The target is a TonB family protein from Acidiphilium sp. PM, possibly just one domain of it.

Target sequence, whose residues are written without a prefix: MHVTQTMRMLGVNGTAFIEFTLAPNGKLLSAQVYRSSGNPLIDRAALDAVRHHRFPPFPGTEDKTFAVPIEIRVGE

Starting antibody Fv, with heavy (H:) and light (L:) chains each numbered sequentially: VH: EVKLVESGGGLVKPGGSLKLSCTASGITLSNNRISWVRQIPEKRLEWVASILSLGYIDYPDSVKGRFTISRDNVRNILYLQMSSLRSEDTALYYCARLARRSYWGQGTLVTVSS VL: DIVMTQAAFSNPVTLGTSASISCRSTKSLDDDYGDIQFYWYLQKPGQSPQLLIYQVSKRASGVPDRFSSSGSGTDFTLRISRVEAEDVGVYYCAQRLQRTDTFGGGTKLEIK

All structures and binding effects described here are computed predictions, and none comes from an experiment.

What does L:R99E, in CDR-L3, do to the starting design? Predicted affinity stays about the same. The arginine lies against Y34 on a target strand and also touches R35, which puts like charges close together. Glutamate keeps the Y34 contact, adds a backbone hydrogen bond to it and removes the charge conflict. R35 now pairs with H:D58, and H:T28 bonds to E62.

These gains may be offset elsewhere, since H:Y103 loses its hydrogen bond to E62, H:R100 leaves L29 and L:D35 leaves S30. The starting design remains the reference, the best design so far and the one on which the next swap is made.

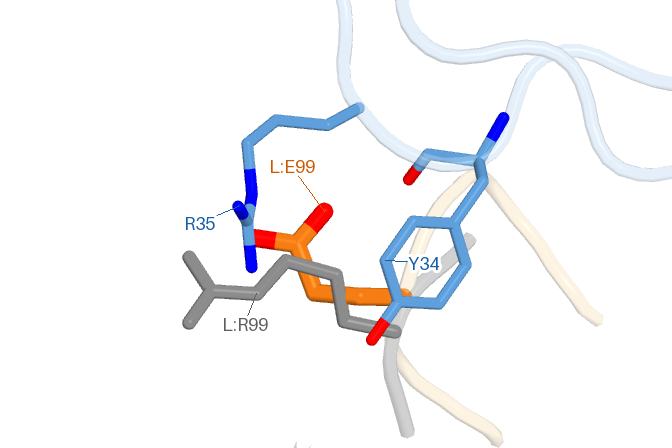
L:R99E beside target Y34 and R35, with the old side chain in gray, the new one in orange and the target's residues in blue. Here and below, any dashes link polar atoms that lie close in one sampled model; the text counts only contacts that most of the models share.

How does the design respond to H:D58M, in CDR-H2? It is less likely to bind, by the model. The aspartate rests against Y34 and forms a hydrogen bond with it, whereas the methionine variant yields no reliable bound arrangement. Methionine is longer, uncharged and a poor hydrogen-bond partner, so losing that short polar link is a plausible cause. The aspartate stays.

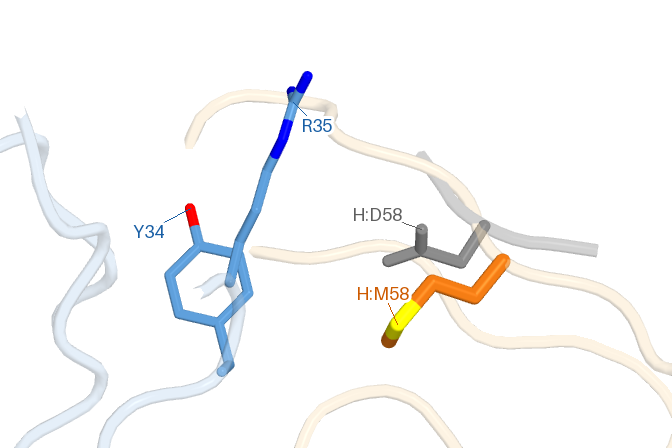
H:D58M with target Y34 and R35.

What happens when H:A99N/L:Q98R changes CDR-H3 and CDR-L3 together? Predicted affinity rises. H:A99 has no lasting contact with the target, and the asparagine only grazes T65. On the light chain, the glutamine lies against Y34, while the longer arginine settles on neighboring V33. H:S53 also comes into contact with F66.

The hydrocarbon stem of an arginine can cover a small nonpolar side chain such as valine, which may help here. Neither swap is tested alone, however, so the credit belongs to the pair. Both are carried into the new reference.

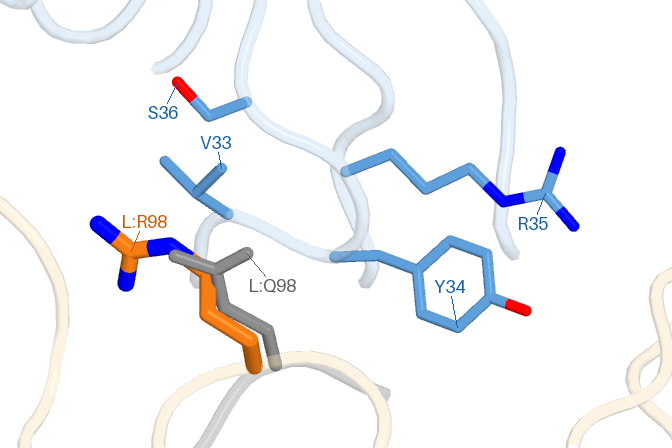
L:Q98R with target V33, Y34, R35 and S36.

What comes of H:G26I, in CDR-H1? Predicted affinity holds roughly level. Glycine only brushes E62 in a target loop, and isoleucine does no more. A branched nonpolar side chain probably has little to gain beside a charged residue at the edge of the interface. The swap is not kept.

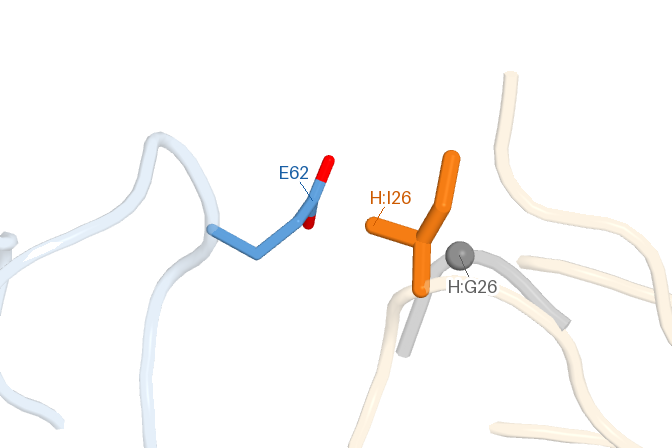
H:G26I with target E62.

How does H:D58Y, in CDR-H2, fare? Predicted affinity falls sharply. The aspartate's hydrogen bond and close fit with Y34 give way to a complex that cannot be modelled with confidence. Tyrosine can form hydrogen bonds, but its hydroxyl sits at the far end of a bulky ring. Together with the methionine result, this suggests that the site needs a short side chain, a negative charge or both. The reference keeps H:D58.

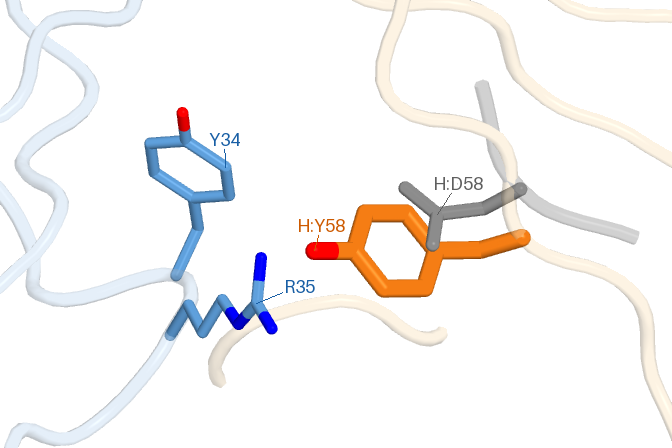
H:D58Y with target Y34 and R35.

What is the effect of L:I36T, in CDR-L1? By the model, the design is less likely to bind. Neither isoleucine nor threonine holds a contact with the target, but the interface shifts around them. H:N32 gains a backbone hydrogen bond with T65, and the backbones of L:R96 and L:R98 bond to Q32. Meanwhile H:Y56 comes away from Y34 and A67, and H:D58 no longer rests against Y34.

The isoleucine may support the binding loops from within the antibody, and the new hydrogen bonds apparently do not make up for the looser fit around Y34. The swap is dropped.

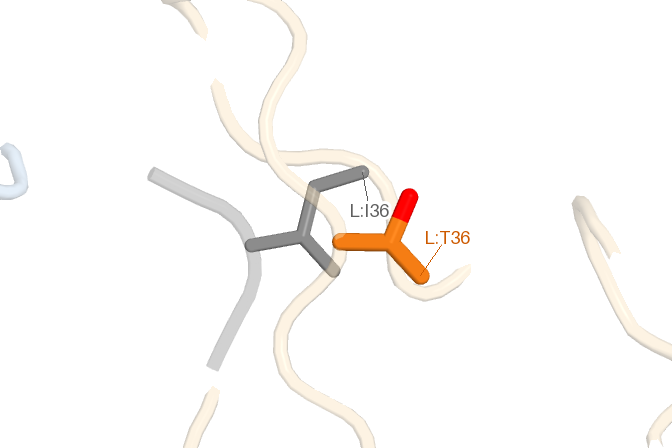
L:I36T, with no target residue near enough to be drawn.

Where does H:R33Y, in CDR-H1, leave the design? Predicted affinity falls. The arginine forms a salt bridge with E19 on a target strand, while the neutral tyrosine merely skims T65. L:R96 takes over the pairing with E19, but H:S53 loses touch with F66 and H:Y103 loses its hydrogen bond to E62. Because E19 still has a partner, the cost may lie as much in those wider shifts as in the missing charge. The arginine is retained.

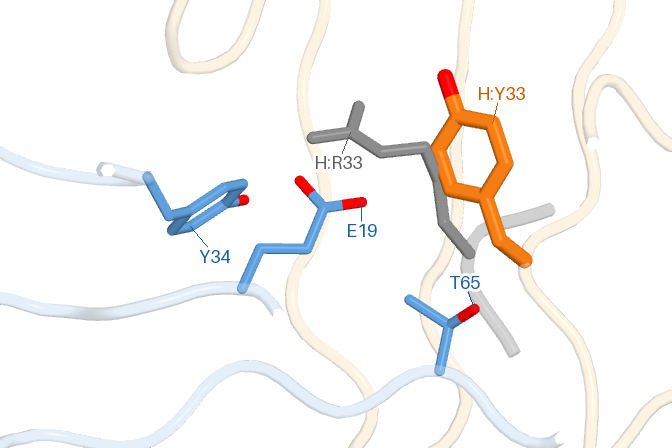
H:R33Y with target E19, Y34 and T65.

What does H:Y56F, in CDR-H2, change? Predicted affinity is essentially unchanged. The tyrosine ring lies against F17, Y34 and A67, a largely nonpolar patch on the target's strands. Phenylalanine keeps all of these contacts and also reaches R35, while L:Q55 picks up a hydrogen bond to the backbone of L29. The hydroxyl therefore seems dispensable when the ring is preserved. With no clear gain, the reference keeps its tyrosine.

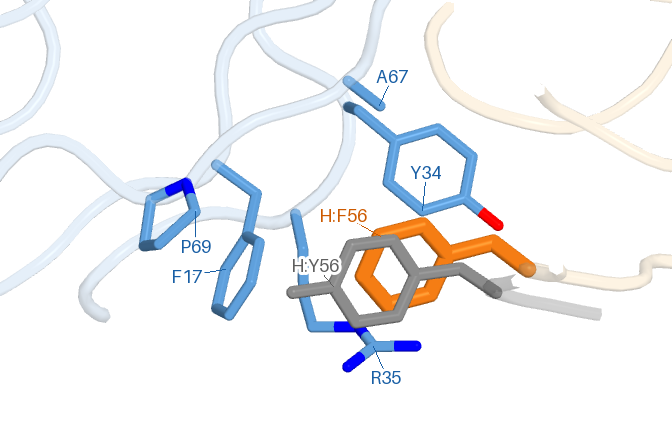
H:Y56F with target F17, Y34, R35, A67 and P69.

What follows from H:I57S, next door in CDR-H2? The design is about as likely to bind as the reference, by the model. Isoleucine makes only glancing contact with Y34, and the smaller serine makes none that persists. Q32 trades a hydrogen bond from L:Q37 for one from the backbone of L:R98. This position seems to contribute little directly, even though both its neighbors engage Y34. The swap is set aside.

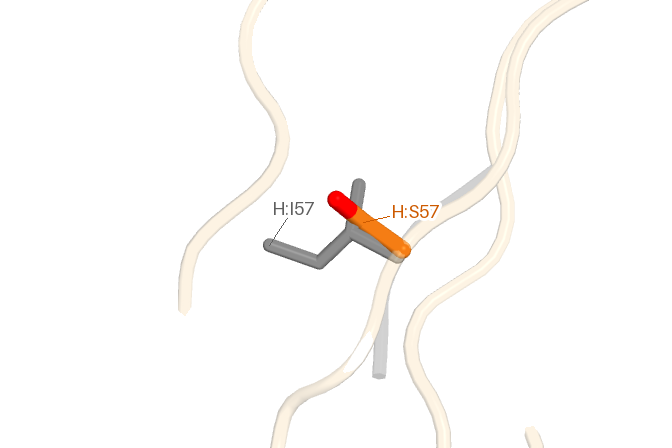
H:I57S, with no target residue within drawing range.

How does H:Y56G, in CDR-H2, turn out? Predicted affinity falls. Glycine has no side chain with which to cover F17, Y34 and A67, so those contacts disappear, along with the one between H:S53 and F66. Since phenylalanine is tolerated and glycine is not, the likely requirement is a broad nonpolar surface over this patch. Glycine may also make the loop more flexible. H:Y56 stays in the reference.

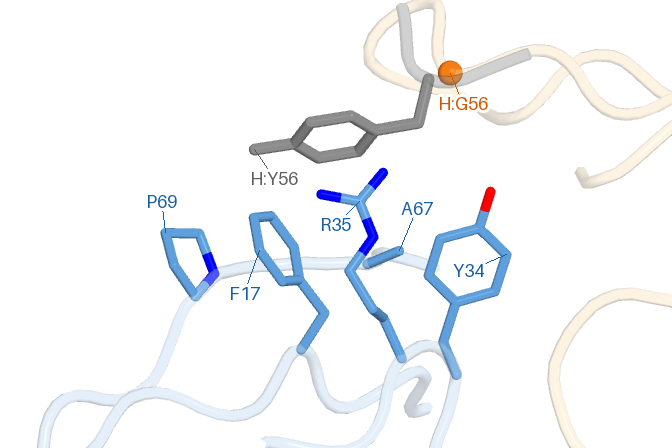
H:Y56G with target F17, Y34, R35, A67 and P69.

What does the model make of L:R99M, in CDR-L3? It finds the design less likely to bind. Methionine still lies against Y34 and removes the positive charge beside R35, but it also gives up the contact with R35. Further away, H:I27 parts from E62, H:S53 from F66 and H:Y56 from A67.

Glutamate made little difference here, albeit in the starting design, so neither way of relieving the charge conflict helps. The position may prefer a polar side chain, though the local contacts do not settle the matter. The arginine remains.

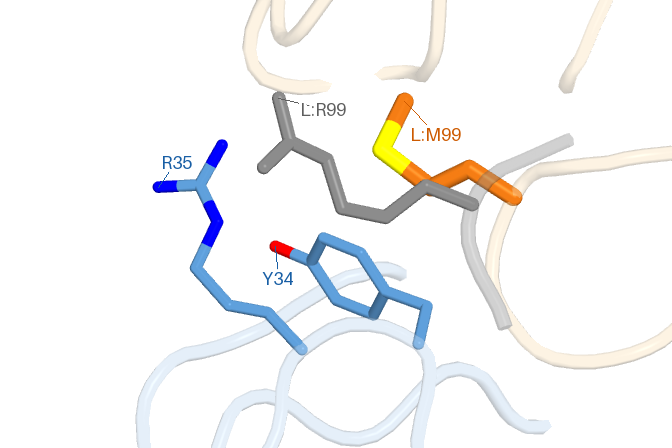
L:R99M with target Y34 and R35.

What is the result of L:D32Q, in CDR-L1? Predicted affinity barely moves. The position is near R44 on a target helix, but neither aspartate nor glutamine engages the target consistently in this comparison. Exchanging one polar residue for another probably costs little when the charge has no regular partner. The reference is unchanged.

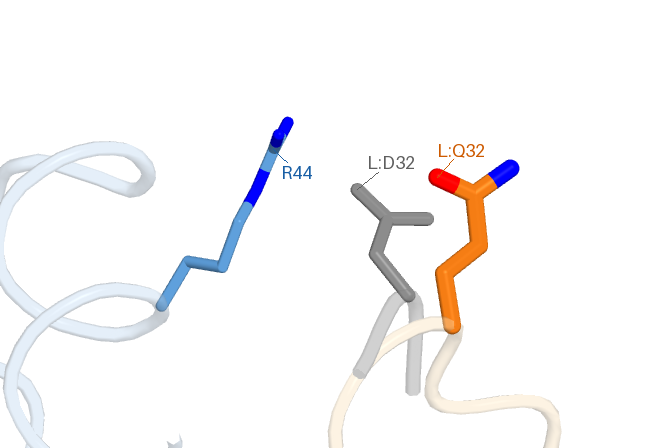
L:D32Q with target R44.

What happens with H:L98N, in CDR-H3? Predicted affinity rises sharply. Neither leucine nor asparagine has a stable contact with the target, and the gains appear at other positions. H:N31 now rests against F66, H:N32 forms a backbone hydrogen bond with T65, and H:N99 meets D63.

All of these lie along the target stretch from D63 to F66, where a loop runs into a strand. The smaller, polar asparagine may let CDR-H3 and CDR-H1 sit more closely against it, although the contacts do not show how. H:L98N is carried forward into the new reference.

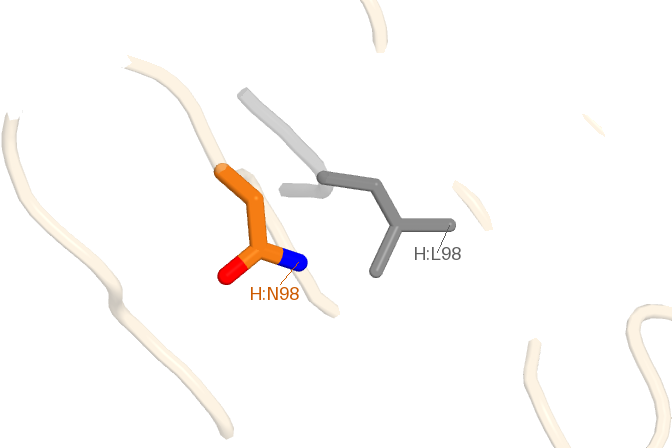
H:L98N, with no target residue close enough to appear.

How does the pair H:L52K/H:R100M, in CDR-H2 and CDR-H3, perform? The design is much less likely to bind, by the model. Lysine touches Y34 and A67 as leucine does, but it brings a charge to a largely nonpolar patch. Methionine keeps the arginine's contact with L29 and adds T21 and S30, yet it cannot form the salt bridge with D63. H:N99 also loses D63, and H:Y56 loses A67.

A partly buried lysine and a broken salt bridge could each be costly, and this trial cannot separate them. Both swaps are discarded.

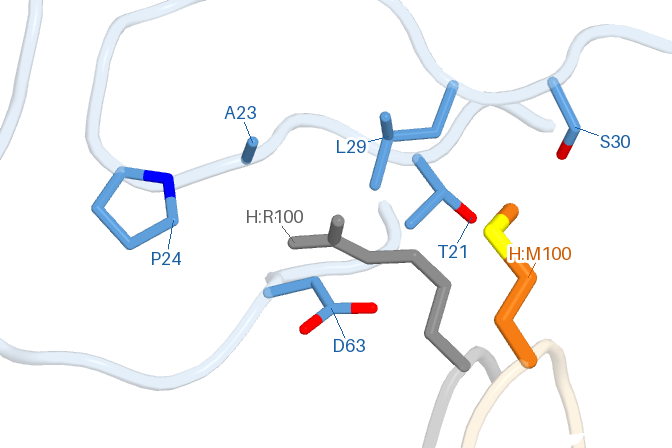
H:R100M with target T21, A23, P24, L29, S30 and D63.

What comes of H:L54P, in CDR-H2? Predicted affinity rises. The leucine lies against V68, whereas proline only just reaches A67. Nearby, however, H:L52 extends its contacts to E19, T65 and F66. Proline restricts the backbone, and it may hold the loop in a shape that seats H:L52 better.

The gain comes despite the loss of the backbone hydrogen bond between H:N32 and T65, a hydrogen bond from H:S53 to the A67 backbone, and the salt bridge between H:R33 and E19. That particular salt bridge thus appears not to be essential. The proline joins the reference.

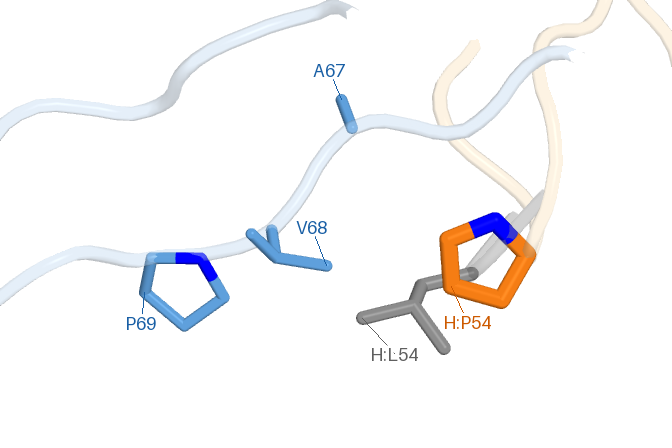
H:L54P with target A67, V68 and P69.

What is the effect of L:Y33D, in CDR-L1? Predicted affinity stays about level. The tyrosine spreads across R44, L47, D48 and R51 on the target helix and forms a hydrogen bond with D48. Aspartate gives up much of that coverage but makes a salt bridge with R44, and the backbone hydrogen bond to R51 survives. Elsewhere, H:R33 regains E19 while H:N31 leaves F66. Charge pairing seems roughly to compensate for the lost ring, and the swap is not adopted.

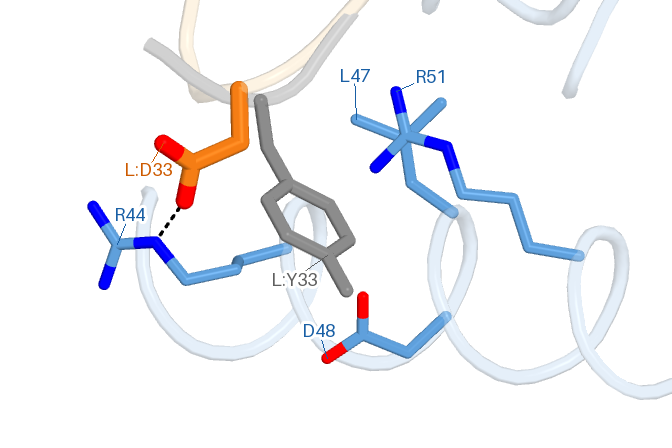
L:Y33D with target R44, L47, D48 and R51.

The best design overall carries H:L54P/H:L98N/H:A99N/L:Q98R. Its predicted affinity is far above that of the starting design, and its interface is modelled with confidence.

Its sequence is: VH: EVKLVESGGGLVKPGGSLKLSCTASGITLSNNRISWVRQIPEKRLEWVASILSPGYIDYPDSVKGRFTISRDNVRNILYLQMSSLRSEDTALYYCARNNRRSYWGQGTLVTVSS VL: DIVMTQAAFSNPVTLGTSASISCRSTKSLDDDYGDIQFYWYLQKPGQSPQLLIYQVSKRASGVPDRFSSSGSGTDFTLRISRVEAEDVGVYYCAQRLRRTDTFGGGTKLEIK

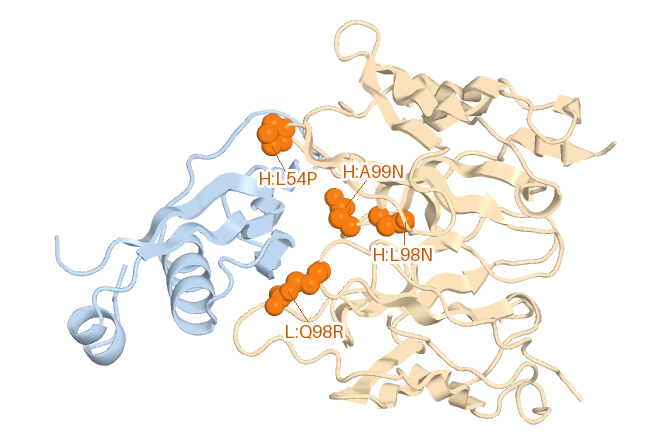
The whole final complex, with the target in pale blue, the binder in pale orange and the side chains that differ from the start as orange spheres.

On this target, the predictions favor close coverage of the strand surface around F17, Y34 and A67. That calls for an aromatic ring at H:56, either tyrosine or phenylalanine, and a short aspartate at H:58 to bond with Y34. In the best design, a nonpolar leucine at H:52 spans Y34 and the T65 to A67 stretch, while H:N31 and H:S53 pair with that strand's backbone.

The acidic loop is met by positive side chains, with H:R97 and H:R101 at E62 and H:R100 at D63, and H:Y103 adds a hydrogen bond to E62. E19 pairs with an arginine, which in the best design is L:R96. On the light chain, L:D35 and L:Q37 bond to A31 and Q32, and L:R98 covers V33. The helix accepts either tyrosine or aspartate at L:33, and in the best design its R44 and R51 pair with L:D32 and L:D35.

The predictions also reward positions with little direct contact, favoring asparagine at H:98, proline at H:54 and the original isoleucine at L:36, probably for their effects on loop shape. They argue against methionine or tyrosine at H:58, glycine at H:56, tyrosine at H:33, methionine at L:99, threonine at L:36, and the combination of lysine at H:52 with methionine at H:100.